Engineer: The target is a DUF469 family protein from Victivallales.

Target sequence: MKKRLRKKTHRGEYKELGFVLTATYEEKADMEALYAFVDQLTGKFDELGLDISGYFDFSDFDILVNTGSPNTDEAERRDQAIAFVKSLPGVTEVNASELVDAWHNDL

Starting binder: QSFLALFREDIKKKLKKIAKEKKSKRIKEILKILDELDKIDEKERDKFDFIKIYKIAKKILSQ

A model of the two together, with the target as the first chain:
């Protein structure tokens, strides 16, 4: 496979790791409260070098967290993200998958 | 009212207000996001990347 295609399809040296993260929490009162919660979460994940995609609802979220290129610290950053979400007020349930290929997986 | 329906209408209202400004440099991006918002299907919420759209919209709204 040519380098350009490996880069476009996120394979070989352009592989990225990630995990699914879901949580349940006390219902947010309105759109602005939910936006604030999303901003809080994305801000912390940006600090950890974690890219996220997926959706939020007023009482739960289901996101894919991309830890980037494989290295020695992606498991540590996954654990830090999980601990951060568990520490948030009103969060009642947190579930995380194992690390997988972020682009080529069965999740 | 579902979250995605509320999100769609809230963001559309805010973006359409900015799009009426003749000086907007991002009119093409605004129209693209409005099109994405119209594709939201509340019954298949897992097929909509809320965070991607929210981040783009927030960047536009903060200018």
């Amino acid at each position: 496979m040519k380098k350009r295609l490996r880069k476009k399809t996120h394979r070989g040296e352009y592989k990225e790791l990630g995990f699914v993260l879901t949580a349940t929490y006390e219902e947010k009162a309105d759109m602005e409260a939910l936006y604030a919660f999303v901003d809080q979460l994305t801000g912390k994940f940006d600090e950890l070098g974690l890219d996220i995609s997926g959706y939020f609802d007023f009482s739960d979220f289901d996101i894919l967290v991309n830890t980037g290129s494989p290295n020695t610290d992606e498991a540590e950053r996954r654990d830090q993200a999980i601990a951060f979400v568990k520490s948030l007020p009103g969060v009642t349930e947190v579930n995380a998958s194992e690390l997988v290929d972020a682009w080529h997986n069965d999740l | 009212q579902s979250f995605l329906a509320l999100f769609r209408e809230d963001i559309k209202k805010k973006l359409k207000k900015i799009a009426k400004e003749k000086k907007s440099k991002r009119i093409k991006e605004i129209l693209k996001i409005l099109d994405e918002l119209d594709k939201i299907d509340e019954k298949e919420r897992d097929k909509f990347d809320f965070i991607k759209i929210y981040k783009i919209a927030k960047k536009i709204l903060s200018q």

Analyst: All the structures and binding effects we discuss are computed rather than measured.

Engineer: Evaluate the effect of the binder substitutions F3I and F48Q on affinity.

Analyst: Predicted affinity falls sharply. The binder's Phe3, in helix 1, rests against target Met31, Leu34, Phe56, Asp57 and Phe58, while its loop residue Phe48 only grazes target Gly54. The variant cannot be placed reliably. Branched isoleucine may fit that largely hydrophobic patch poorly, but neither substitution is tested alone.

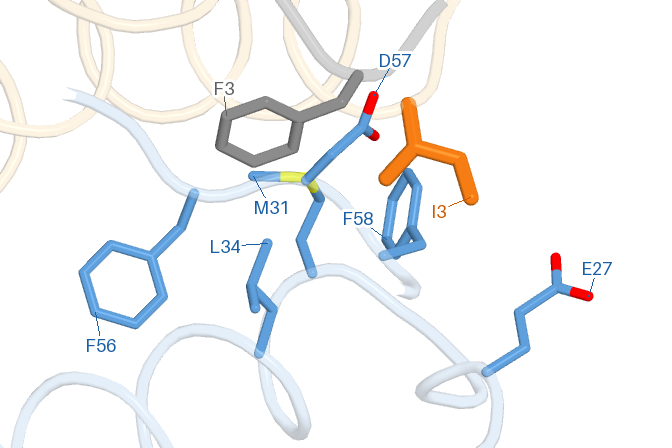
F3I overlaid on the earlier pose, with the old side chain gray, the new one orange, and target residues including Met31, Leu34 and Phe58 blue. These views use one predicted model apiece and draw its polar contacts as dashes; some don't hold up in repeat predictions, and the text doesn't count them.

Engineer: Rank K55R against the starting design: which binds more strongly?

Analyst: The variant is predicted to be stronger and becomes the working design. In binder helix 3, Lys55 leans on target Thr42. Arginine keeps that contact and adds a salt bridge to target Asp46, probably because its longer side chain can reach the carboxylate.

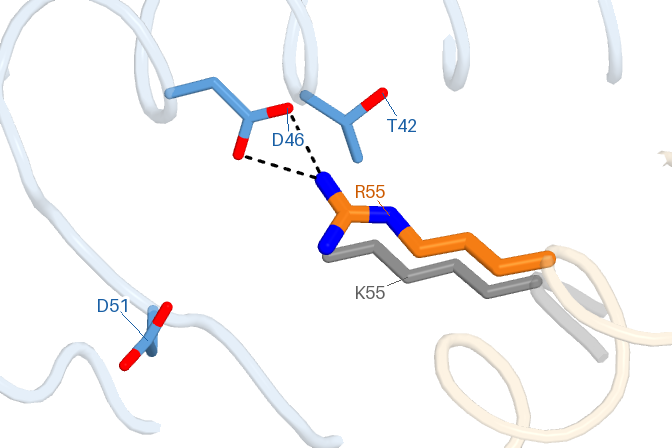
K55R with target Thr42, Asp46 and Asp51.

Engineer: Would you keep F50L or drop it?

Analyst: Drop it; predicted binding suffers badly. The binder's Phe50, in helix 3, nestles against target Val38 and Phe56, and with leucine no dependable pose emerges. Hydrophobicity alone seems insufficient here without the broad, flat ring.

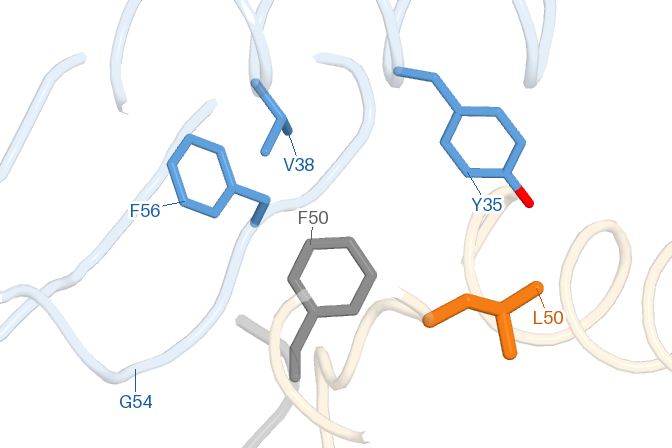
F50L overlaid on the earlier pose, near target Val38 and Phe56.

Engineer: Could you help me understand how F3L, E44K and K58R affect recognition of the target?

Analyst: Modelled recognition suffers greatly. The binder's Phe3 covers the patch around target Met31 and Phe58, its Lys58 forms a salt bridge with target Asp39, and its Glu44 has no lasting partner. The variant's placement is uncertain, so I cannot trace the loss to one substitution.

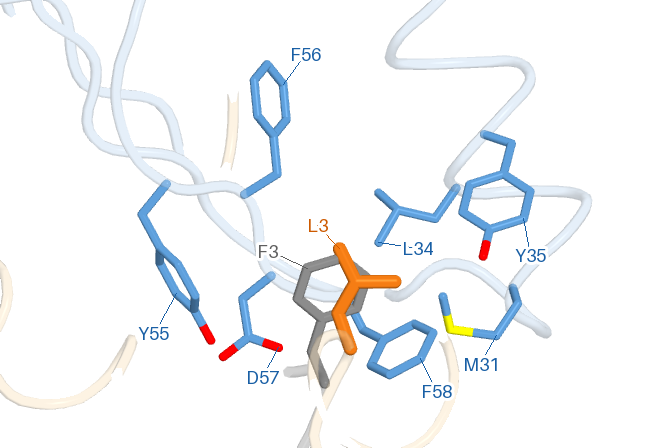
F3L overlaid on the earlier pose, near target Met31, Leu34 and Phe58.

Engineer: What do F50L and R55Y together do to affinity?

Analyst: Computed affinity drops steeply, with no trustworthy pose. The binder gives up both the ring against target Val38 and Phe56 and the positive charge paired with target Asp46. F50L is already damaging alone, so this round says little about tyrosine at 55.

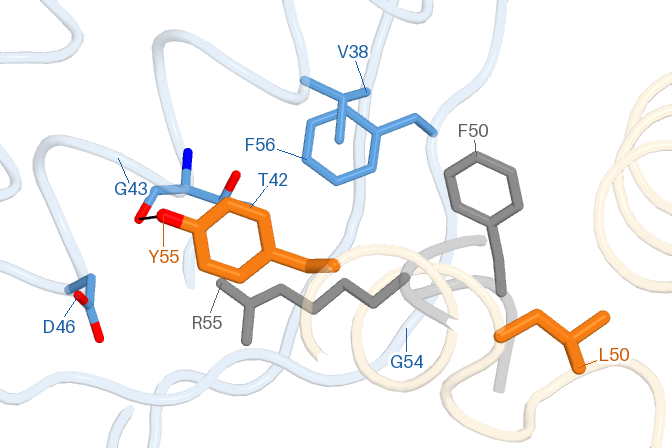
R55Y and F50L with target Val38, Thr42, Asp46 and Phe56.

Engineer: Which binds more strongly, K16R or the working design?

Analyst: The working design, according to the prediction. Neither lysine nor arginine at position 16 in binder helix 1 makes sustained contact with the target, so the contacts don't explain the decline.

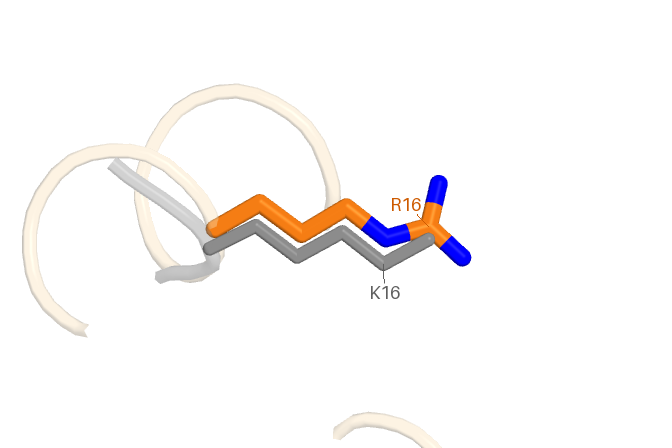
K16R, with no target residue near enough to draw.

Engineer: Would you keep or drop F7Y?

Analyst: Drop it; binding is expected to be much weaker. Phe7 in binder helix 1 lies against target Met31 and Tyr35, and the variant finds no convincing placement. Tyrosine adds only a hydroxyl, which suggests that this spot lacks either room or a hydrogen-bonding partner for it.

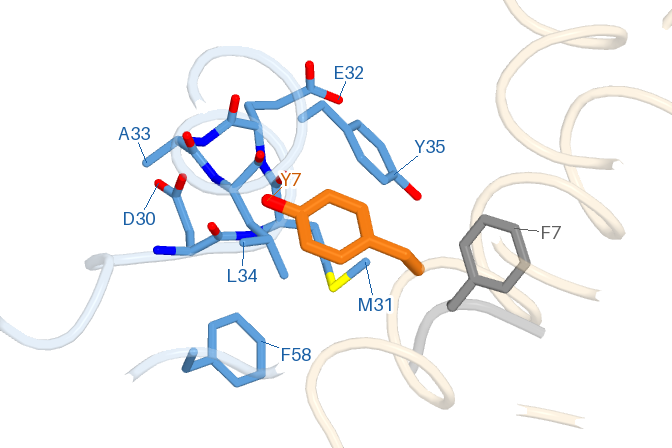
F7Y overlaid on the earlier pose, near target Met31, Glu32 and Tyr35.

Engineer: I wonder how F3M, R45K and I56K affect recognition.

Analyst: Predicted recognition improves, and all three enter the working design. The binder's Met3 retains target Met31, Leu34, Asp57 and Phe58 but lets go of Tyr55 and Phe56. In the binder's loop, Lys45 still touches target Tyr55, though without arginine's hydrogen bond to it or salt bridge to target Asp57. Binder position 56 has no stable contact either way.

Meanwhile, the binder's Phe50 gains a backbone-to-backbone hydrogen bond with target Gly54. The binder may be settling into a better position, but no single substitution can take the credit.

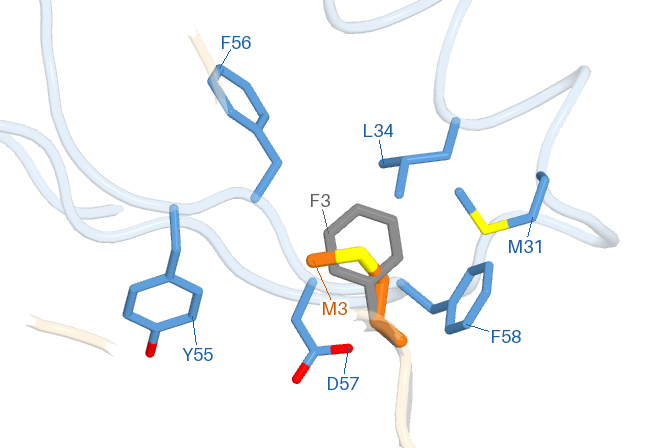
F3M with target Met31, Leu34, Asp57 and Phe58.

Engineer: Evaluate the effect of D10I and F50M on affinity.

Analyst: Predicted affinity decreases greatly, and the pose becomes unreliable. The binder's Asp10 sits near the like-charged target Glu32 but hydrogen-bonds to target Tyr35; isoleucine would remove both the repulsion and the bond. Methionine replaces the binder ring that meets target Tyr55 and Phe56. Either loss could matter.

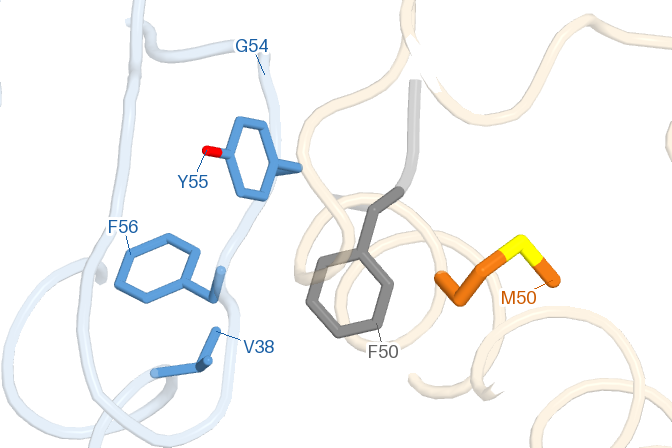
F50M overlaid on the earlier pose, near target Gly54, Tyr55 and Phe56.

Engineer: Rank M3F with D49L against the working design.

Analyst: The working design is predicted to bind far more strongly. The restored binder Phe3 regains target Phe56, while Leu49 loses the faint contact that binder Asp49 makes with target Ser53 and Gly54. The binder's Ile11 and Phe48 now press on target Tyr35 and Gly54 respectively, but its Leu6 leaves target Met31 and its Phe50 loses the backbone bond to target Gly54. That bond may be worth more than the added packing.

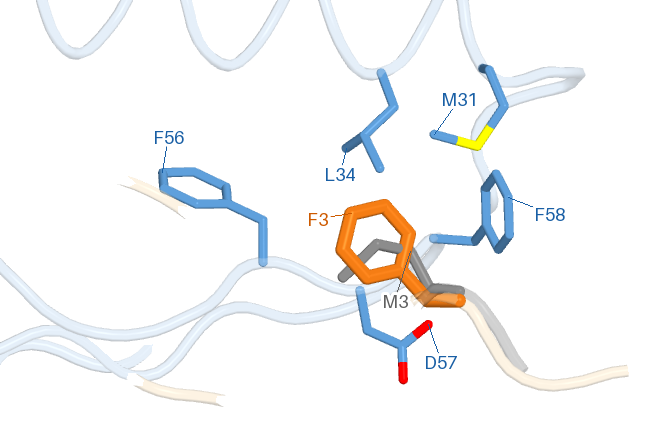
M3F with target Met31, Leu34, Phe56 and Phe58.

Engineer: Would you keep or drop F48N with I51V?

Analyst: Keep it; modelled binding improves, so both join the working design. Binder position 48 just brushes target Gly54 before and after. Like isoleucine, the binder's Val51 contacts target Ile52, Ser53 and Phe56, but packing against target Gly54 gives way to a hydrogen bond between backbones. The binder's Lys45 also gains a salt bridge to target Asp57, and its Lys58 gains packing against target Asp39. The smaller valine may let the backbones approach, though its effect isn't isolated.

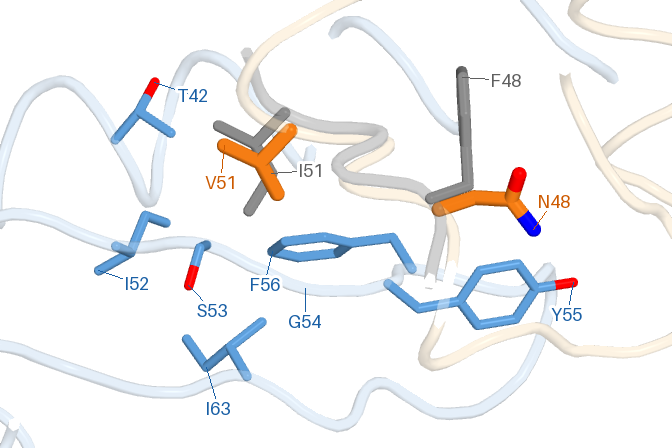
I51V and F48N with target Ile52, Ser53, Gly54 and Phe56.

Engineer: Help me understand what K45R and K58R do to recognition.

Analyst: Recognition is predicted to suffer severely. The binder's Lys45 and Lys58 pair with target Asp57 and Asp39 respectively, and the variant has no credible pose. Both charges are preserved, so arginine's bulk or geometry may be the trouble at one or both sites.

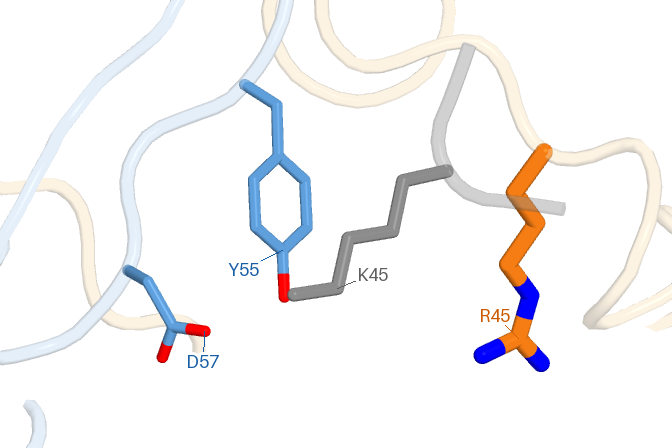
K45R overlaid on the earlier pose, near target Tyr55 and Asp57.

Engineer: How do F7Q and I11V affect affinity?

Analyst: Computed affinity falls a long way, leaving the placement unresolved. The binder's Phe7 lies on target Met31 and Tyr35, whereas its Ile11 hardly reaches that tyrosine. Polar glutamine is plausibly a poor substitute for the ring, although valine may contribute too.

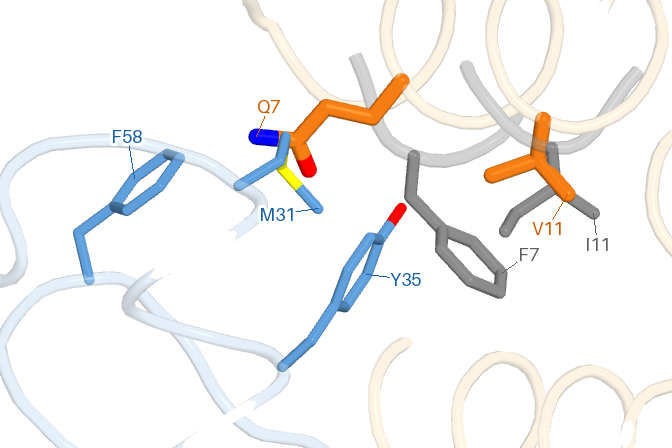
F7Q and I11V overlaid on the earlier pose, near target Met31, Tyr35 and Phe58.

Engineer: Which is stronger, the working design or a variant with M3L, I11M and K45R?

Analyst: The working design, by a wide predicted margin. The substitutions alter the binder's Met3 on the hydrophobic patch, its Ile11 beside target Tyr35, and its Lys45 at target Tyr55 and Asp57. Without a reliable pose, the cause stays open. Leu3 and Arg45 each appear in another losing combination, but Arg45 is also in the starting binder.

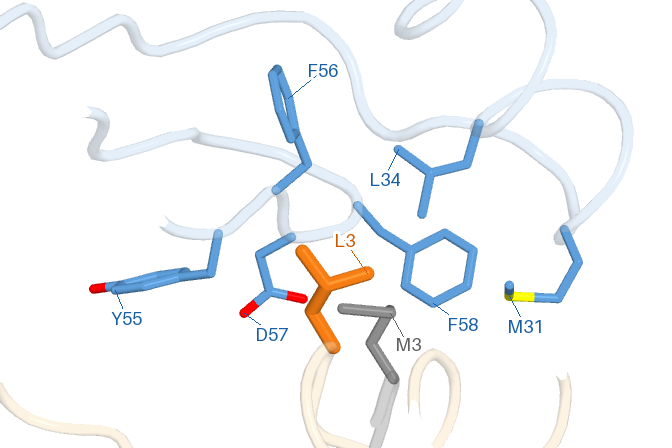
M3L with target Met31, Leu34, Tyr55 and Phe58.

Engineer: Is F7V one to keep or drop?

Analyst: Drop it; predicted binding is far poorer, with no clear docking position. Valine is probably too short to span target Met31 and Tyr35 as the binder's Phe7 does, and it is less suited to a helix.

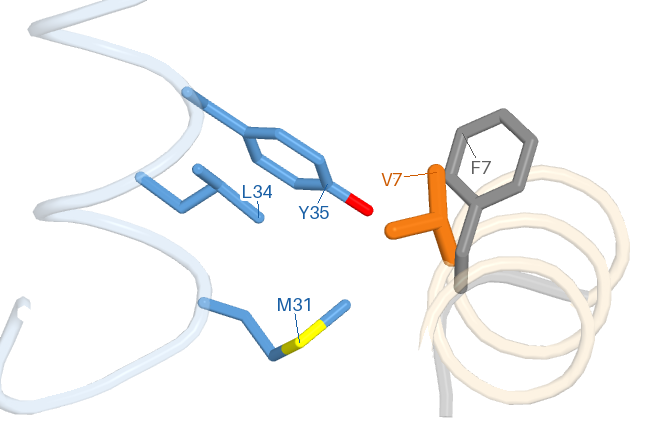
F7V overlaid on the earlier pose, near target Met31, Leu34 and Tyr35.

Engineer: I wonder what I11M alone does to recognition.

Analyst: Predicted recognition is essentially the same, so the working design keeps Ile11. Methionine makes fuller contact with target Tyr35, but to no evident benefit. This also suggests that the earlier loss with M3L, I11M and K45R isn't due to I11M alone.

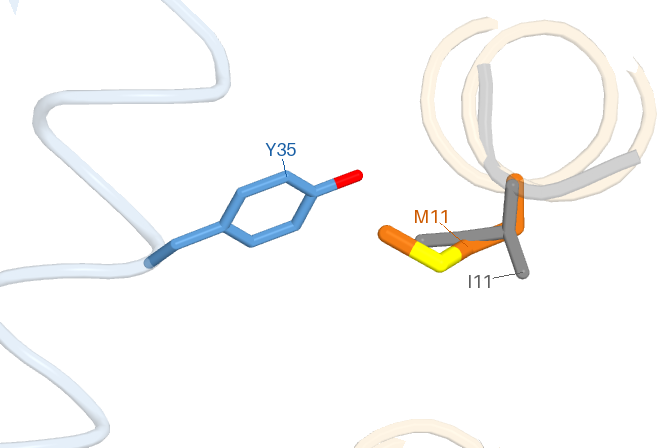
I11M with target Tyr35.

Engineer: Which design is best overall?

Analyst: The one carrying F3M, R45K, F48N, I51V, K55R and I56K. It is predicted to bind far better than the start, with a confidently modelled interface.

Final binder: QSMLALFREDIKKKLKKIAKEKKSKRIKEILKILDELDKIDEKEKDKNDFVKIYRKAKKILSQ

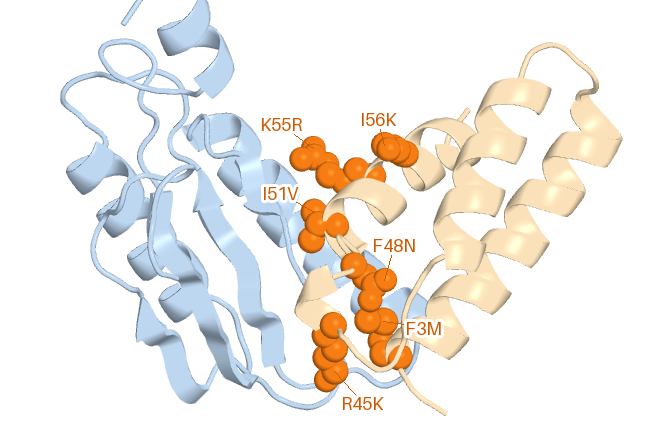
The final complex, with the target pale blue, the binder pale orange, and side chains that differ from the start as orange spheres.

Engineer: What does this target want from a binder?

Analyst: The predictions favor a closely fitted hydrophobic center. From binder helix 1, Met3, Leu6 and Phe7 together cover target Met31, Leu34, Tyr35 and Phe58. From helix 3, Phe50 and the small Val51 meet target Phe56, and both hydrogen-bond through their backbones to target Gly54.

Around that center, they favor positive side chains facing the target's acids: binder Lys14, Lys45, Lys52, Arg55 and Lys58 pair with target Glu32, Asp57, Asp51, Asp46 and Asp39 respectively. The binder's Asp10, Asp49 and Tyr54 add hydrogen bonds to target Tyr35, the Gly54 backbone and Asp39, in that order.

They disfavor replacing the binder's Phe7 or Phe50, even conservatively. Its position 3 accommodates methionine or phenylalanine, while leucine and isoleucine appear only in losing combinations. Arginine helps at 55, but the predictions argue against swapping lysine for it indiscriminately, and against trading the backbone pairing for extra side-chain contact.